# Designing a minibinder for tRNA-specific adenosine deaminase

The target is a tRNA-specific adenosine deaminase from Bacteroidota.

Target sequence: MELFSDEYWMNEALKQARIAADEGEIPVGAVIVVKNRVIAKAYNQTEKLTDVTAHAEILAITAASNALGAKYLPECKLYVTLEPCIMCAGACFWAQLGELHFAASDPKRGFSKTDISIIHPKTKLHSGILQEESKDLLQTFFKNLRN

Starting binder sequence: QPFWSPAQLKEAKRLIIQLVRELKAAVANGGAGSSEASRKRVKDLADQILAYSEAALRNGVSKDEVRRLIRRGLQ

Here is the predicted structure of the unmutated complex.
Amino acid sequence: MELFSDEYWMNEALKQARIAADEGEIPVGAVIVVKNRVIAKAYNQTEKLTDVTAHAEILAITAASNALGAKYLPECKLYVTLEPCIMCAGACFWAQLGELHFAASDPKRGFSKTDISIIHPKTKLHSGILQEESKDLLQTFFKNLRN
Amino acid sequence: QPFWSPAQLKEAKRLIIQLVRELKAAVANGGAGSSEASRKRVKDLADQILAYSEAALRNGVSKDEVRRLIRRGLQ
Repeated sequence: MELFSDEYWMNEALKQARIAADEGEIPVGAVIVVKNRVIAKAYNQTEKLTDVTAHAEILAITAASNALGAKYLPECKLYVTLEPCIMCAGACFWAQLGELHFAASDPKRGFSKTDISIIHPKTKLHSGILQEESKDLLQTFFKNLRN
Repeated sequence: QPFWSPAQLKEAKRLIIQLVRELKAAVANGGAGSSEASRKRVKDLADQILAYSEAALRNGVSKDEVRRLIRRGLQ
């Protein structure tokens, strides 16, 4: 029984993305939800952790597995503000996520650019919720870096 | 947020009580361990209690009833 919408949960991921922006990180945020509960919140920390793999999705999946004591996440919904890259899509596959939601598409580095079927066949994939808000945040962040 | 059905409202009230119980336990255990992960869990639980309490108010639950739910979880 759903108490909050997918839009609500994606807005929670956007709050994480704004924290990343405030810290000078590329503003990508993620939350993982199970049974109306947030069990992980994460944002991009590649600069902070000096770790090119410290994407919001990777950090969120790791935290959710720890919170549940489980290596597979079939009951979990991941909300991420930007289309996962190939690395993170692969992590989602290995985690066997129940659902993957992303806001903004990434035509340059997103997983959908490849012809390879990376998303697990049992994972329900959704896109587009709050995409303009995510795009605006990313555009503002990169514009401010140039100025 | 959308108008909740009576069944959704009942589930939301149950969830508030459960979240408060978990917060109480996390605070008790966090006193022994003040790790970053422990503080984050306490904050995340508190944030969720607030979010569901605010949604309950928007769905017609009185402030007094929300306080009663919180008190029940603390018992």

All structures and changes in binding described here are computed predictions, and none has been checked by experiment.

## The binder's second helix

Q: Binder R58, in helix 2, has no lasting contact with the target. What does the swap R58D do to predicted binding?

A: It improves it, and this variant becomes the template, the best design so far, on which the next step builds. D58 lies near target E12, a pairing of like charges that does not explain the gain. However, the binder also shifts its pose. Its F3 now rests against target E7, Y8 and N11, while its Q1, E11 and L15 lose their packing against target F4, L3 and R37, respectively. The benefit may come from this new seating.

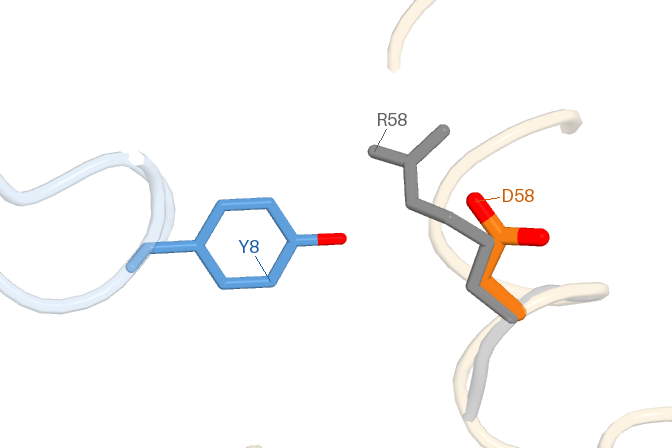
R58D near target Y8, with the old binder laid onto the new pose, the old side chain in gray, the new one in orange and the target residue in blue. Only one of the repeated predictions is pictured each time, with dashes for its possible hydrogen bonds; some don't hold up in repeat predictions, and the text doesn't count them.

Q: Binder D47, also in helix 2, only grazes target R37. Does D47N represent an improvement in binding?

A: Yes, an improvement is predicted, and N47 joins D58 in the template. N47 forms a hydrogen bond to the backbone of target K35. An amide can donate a hydrogen bond to a backbone carbonyl, which a charged aspartate cannot do, and that is a likely source of the gain.

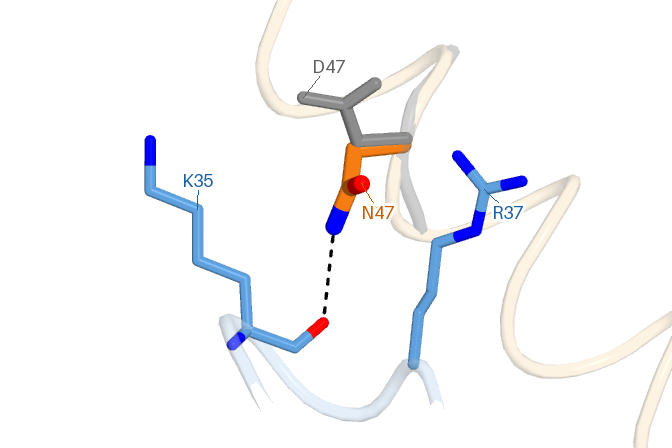
D47N with target K35 and R37.

Q: Binder A55 sits against target F4. How is A55G expected to affect complex formation?

A: Complex formation is predicted to be strongly disfavoured, so the template keeps A55. The variant cannot be placed reliably on the target, leaving no new contacts to interpret. Glycine removes the methyl group that meets F4 and also tends to destabilize helices. Either effect could contribute.

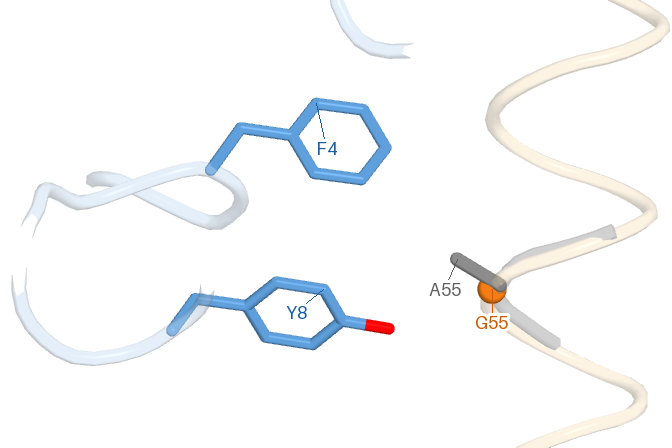
A55G with target F4 and Y8, the variant laid onto the earlier design's pose.

Q: Binder Y52 lies against both L3 and F4 of the target. Briefly, what does Y52I mean for binding?

A: It impairs predicted binding, and Y52 stays. I52 still reaches target L3 but loses F4. Isoleucine is hydrophobic, but its shorter, branched side chain probably cannot span both residues as the aromatic ring does.

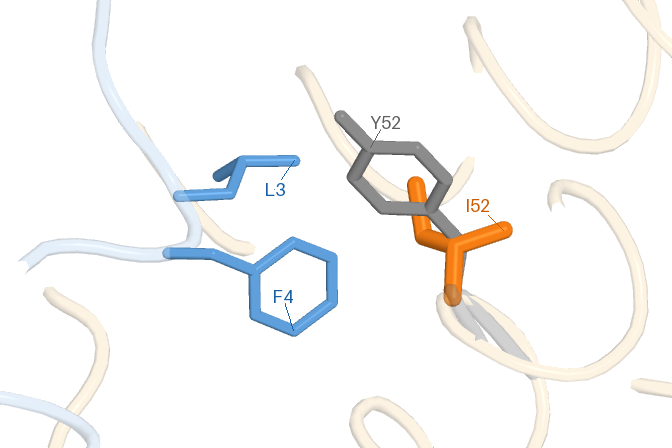
Y52I with target L3 and F4.

## Positions across the binder's three helices

Q: Binder V27, in helix 1, makes no consistent contact with the target. Is V27A an improvement?

A: No, predicted binding is about the same, and the template is unchanged. A27 does not engage the target either, so trimming this side chain seems to take nothing from the interface.

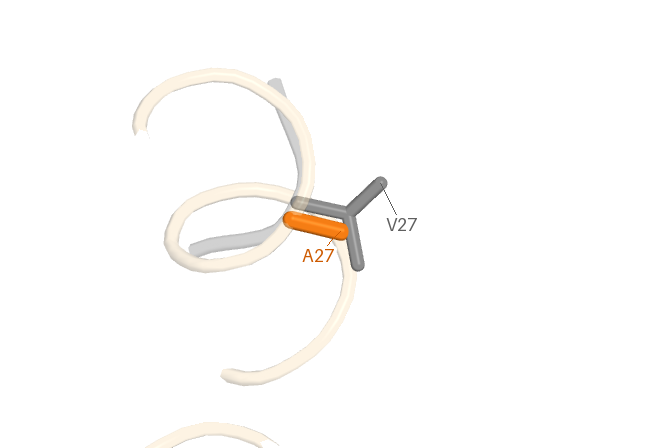
V27A, with no target residue near enough to draw.

Q: Binder K63, in helix 3, has no regular partner on the target. What do you predict for complex formation with K63R?

A: It is predicted to be essentially unaffected, and the swap is not kept. Arginine preserves the positive charge and likewise finds no partner, which probably explains the similar result.

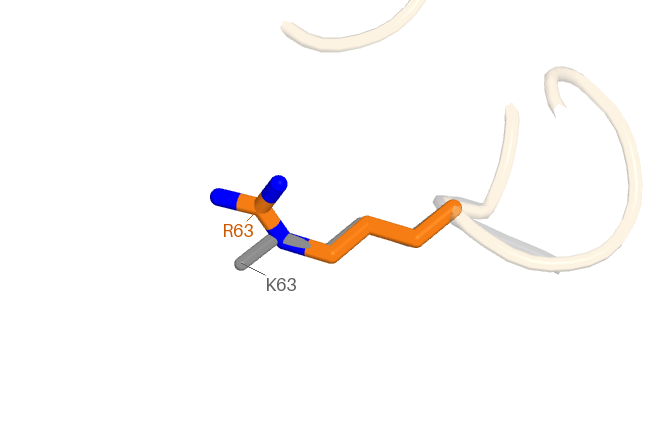
K63R, with no target residue close enough to show.

Q: Binder K43, in helix 2, forms no stable contact with the target. What does K43S do to binding?

A: It has no appreciable predicted effect, so K43 remains. S43 also lacks a target contact. Neither the length nor the charge of lysine appears to be needed here.

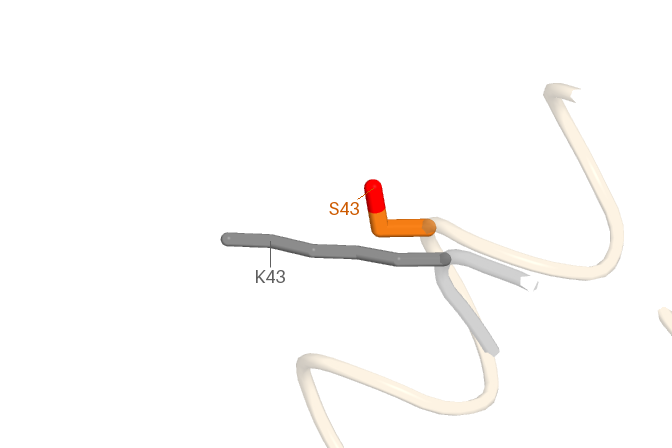
K43S, with no target residue within drawing range.

Q: Binder L57 neighbours D58 but has no persistent target contact. Does L57I make a better binder?

A: No, modelled binding is neither better nor worse, and L57 is retained. I57 stays out of the interface too. Adjacent residues in a helix point in different directions, so one position can matter while the next tolerates a swap.

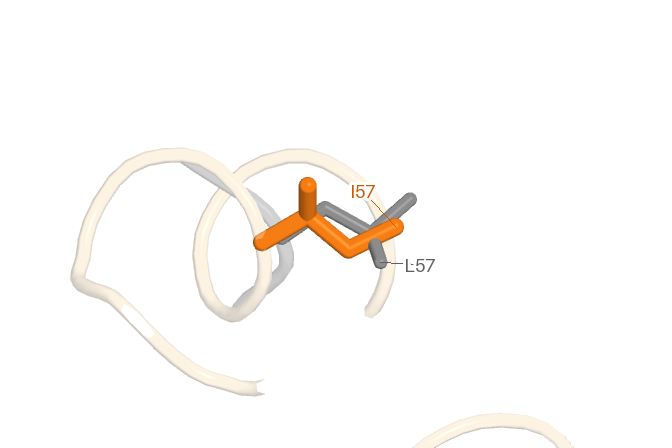
L57I, with no target residue near enough to appear.

Q: In the template, binder L15 of helix 1 just brushes target L3. How should L15Y affect complex formation?

A: Complex formation is predicted to be disfavoured, and the swap is dropped. Y15 finds no steady partner on the target. Elsewhere, binder E11 gains packing against target L3, while binder Q8 loses its hydrogen bond to the backbone of target E2. The larger ring may disturb the way helix 1 meets the target's N-terminus.

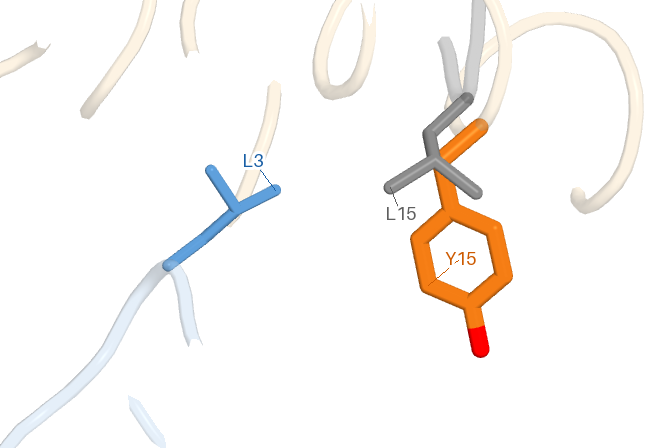
L15Y with target L3.

Q: Binder E22 forms a salt bridge with target R37 in the starting design, but has no lasting target contact in the template. What does E22Q mean for binding?

A: Predicted binding hardly changes, and E22 stays. Q22 makes no steady contact either. With the salt bridge already gone, removing the charge presumably costs little. It pays to judge a residue by its contacts in the current pose.

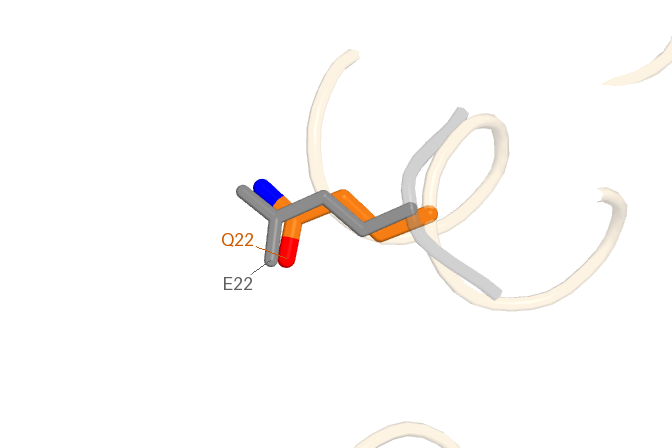
E22Q, with no target residue close enough to draw.

Q: Binder K40, in helix 2, does not consistently touch the target. Does reversing its charge with K40E improve binding?

A: No, computed binding is about level with the template, which keeps K40. E40 also has no regular contact, suggesting that this position is too far from the interface for its charge to matter much.

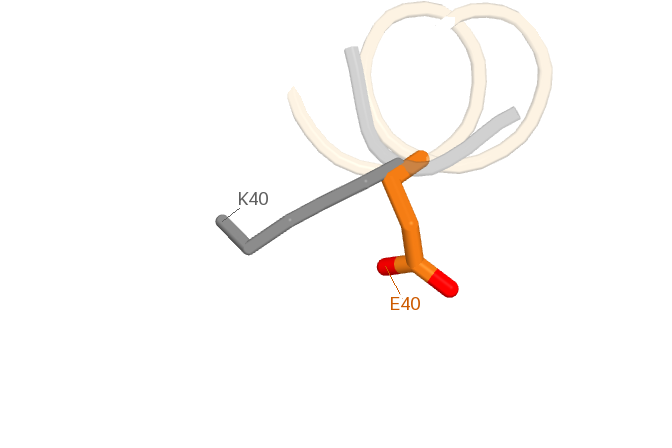
K40E, with no target residue near enough to show.

## Facing the target's N-terminal region

Q: Binder A12, in helix 1, lightly touches target L3. What do you expect A12I to do to complex formation?

A: Complex formation is predicted to be strongly disfavoured, so A12 remains. I12 packs against target L3 and F4, and binder E11 also picks up L3. But helix 2 suffers: binder N47 loses its hydrogen bond to the target K35 backbone, binder L50 loses target R37, and binder A51 loses target F4. The added bulk probably wedges helix 2 out of position, so a local gain in packing comes at a wider cost.

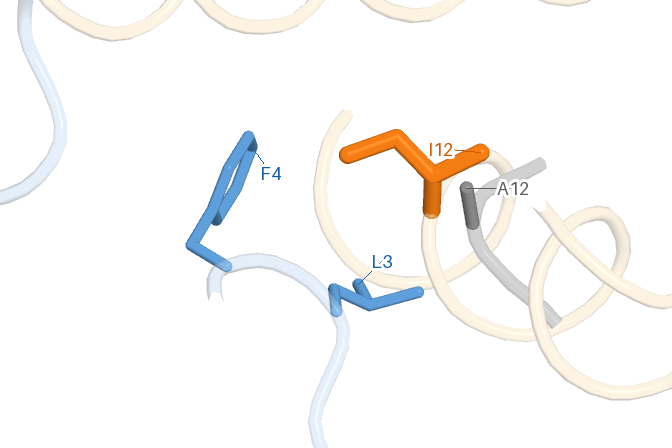
A12I with target L3 and F4.

Q: Binder Q8 rests against target M1 and L3 and hydrogen-bonds to the backbone of target E2. What does Q8Y do to binding?

A: It greatly impairs predicted binding, and the template keeps Q8. The new tyrosine still meets M1 and L3 but lacks the hydrogen bond. That loss need not be the cause, since a bulky, rigid ring may also fit poorly against this end of the target chain.

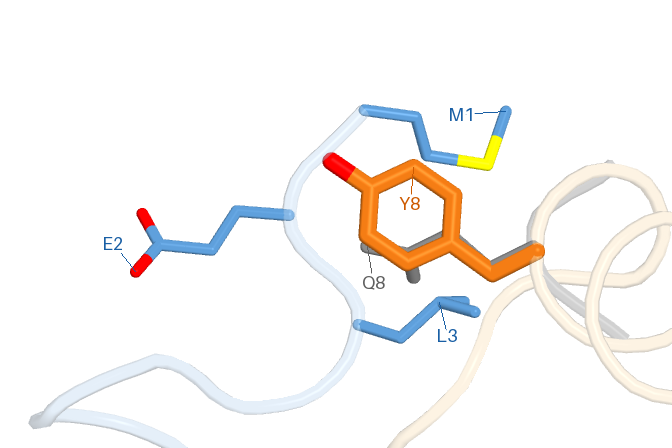
Q8Y with target M1, E2 and L3.

Q: Binder N59, in helix 2, makes a hydrogen bond to target Y8. Does N59E represent an improvement?

A: No, it is a large predicted regression, and N59 stays. No dependable pose emerges for the variant, so any explanation is tentative. The longer glutamate may spoil the hydrogen bond geometry, and it adds a negative charge beside binder D58, which is already close to target E12.

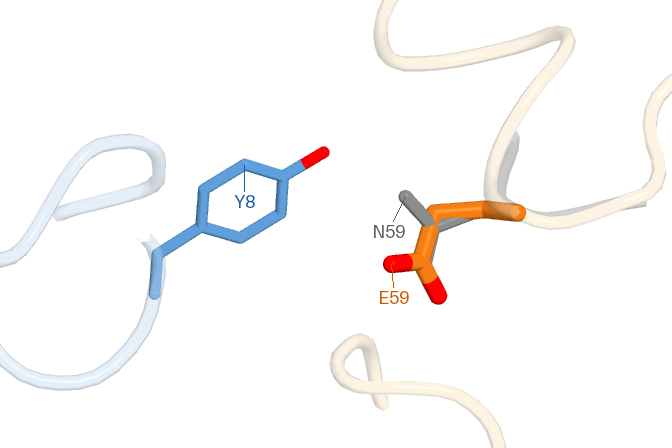
N59E with target Y8, the variant laid onto the earlier design's pose.

## Around target K35, R37 and L3

Q: Binder N47 hydrogen-bonds to the backbone of target K35. What is your prediction for complex formation with N47E?

A: Complex formation is predicted to be disfavoured, and N47 is retained. E47 forms a salt bridge with K35 in place of the backbone bond. A charge pair with a flexible lysine often yields little because water competes for both partners. Aspartate and glutamate both trail asparagine here, which suggests a preference for a neutral group that can bond to the backbone.

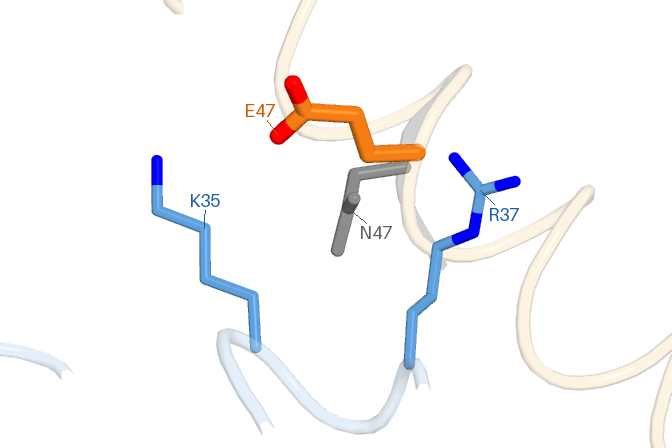
N47E with target K35 and R37.

Q: Binder A12 has only its glancing contact with target L3. Briefly, what does A12S mean for binding?

A: It impairs predicted binding, so the swap is set aside. S12 grazes L3 much as alanine does, and the contacts do not explain the decline. A polar hydroxyl may be unwelcome beside leucine, or serine may support the helix less well.

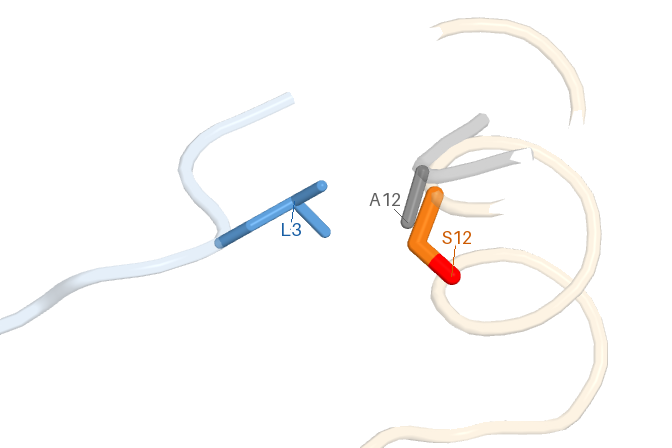
A12S with target L3.

Q: Binder E54, in helix 2, forms a salt bridge with target R37. Is E54K an improvement in binding?

A: No, a severe regression is predicted, and E54 stays. The variant has no reliable modelled position on the target. The likely reason is that lysine replaces an attraction to R37 with a repulsion between positive charges.

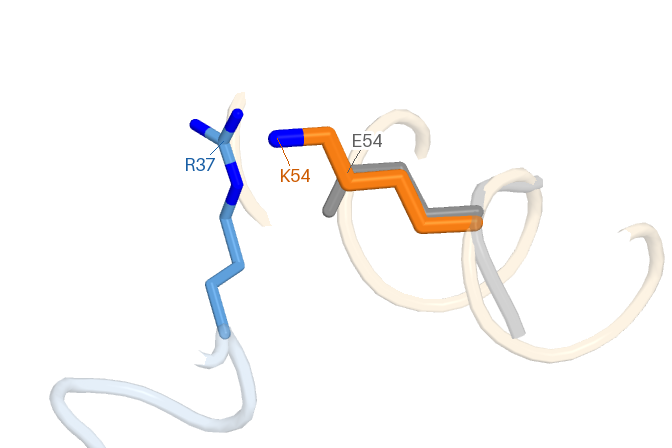
E54K with target R37, the variant laid onto the earlier design's pose.

Q: Binder Q8 packs against target M1 and L3 and bonds to the target E2 backbone. How do you expect Q8M to affect complex formation?

A: It is predicted to leave complex formation about the same, and the template is unchanged. M8 keeps the packing against M1 and L3 without the hydrogen bond. Tyrosine loses the same bond and fares far worse, so shape is the likelier distinction. Methionine is slender and flexible like glutamine, and its hydrophobicity may make up for the missing bond.

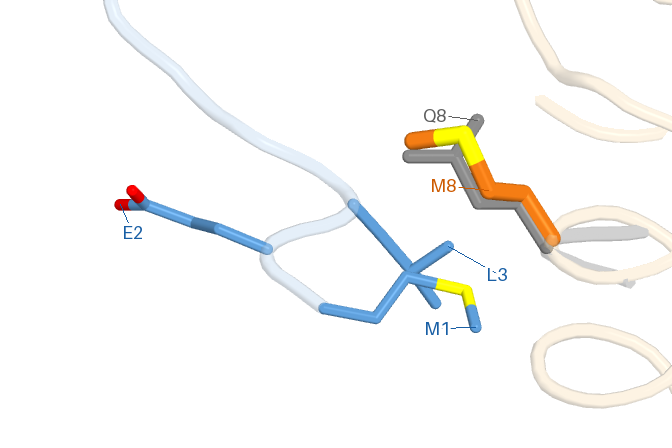
Q8M with target M1, E2 and L3.

## The whole interface

The best design overall carries R58D and D47N. It is predicted to bind far better than the starting design, and its interface is modelled with confidence.

Final binder sequence: QPFWSPAQLKEAKRLIIQLVRELKAAVANGGAGSSEASRKRVKDLANQILAYSEAALDNGVSKDEVRRLIRRGLQ

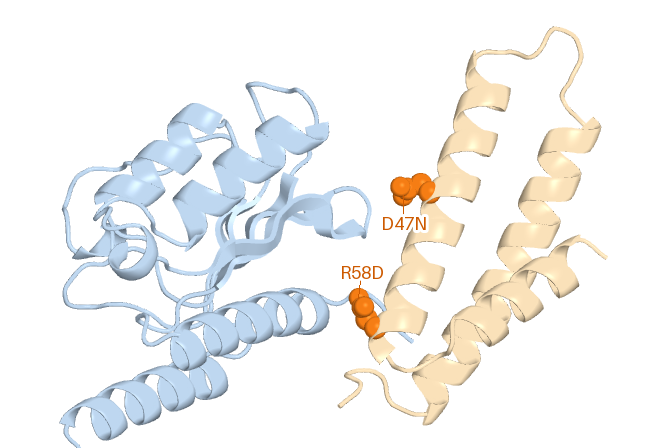
The whole final complex, with the target in pale blue, the binder in pale orange and the side chains changed by D47N and R58D as orange spheres.

## What this target wants from a binder

The predictions favour a close hydrophobic fit around target L3 and F4, supplied by binder W4, A51, Y52 and A55. Position 52 does better with an aromatic ring than with isoleucine, and position 55 does far better with alanine than with glycine. Nearby, binder position 8 suits a flexible, unbranched side chain such as glutamine or methionine, and position 12 suits small, nonpolar alanine.

Around this patch, they favour neutral amides at binder positions 47 and 59, bonding to the target K35 backbone and target Y8, and an acid at 54 to pair with target R37. Aspartate is preferred to arginine at 58, perhaps because of the pose that brings binder F3 onto the target helix. Binder F3, W4, L50 and A51 all make modelled contacts, but no step tests alternatives to them.

The predictions argue against added bulk at binder position 12, tyrosine at 8 or 15, serine at 12, an acid at 47 or 59, and a positive charge at 54. The swaps tried at 22, 27, 40, 43, 57 and 63, all without steady target contacts, leave predicted binding about where it is.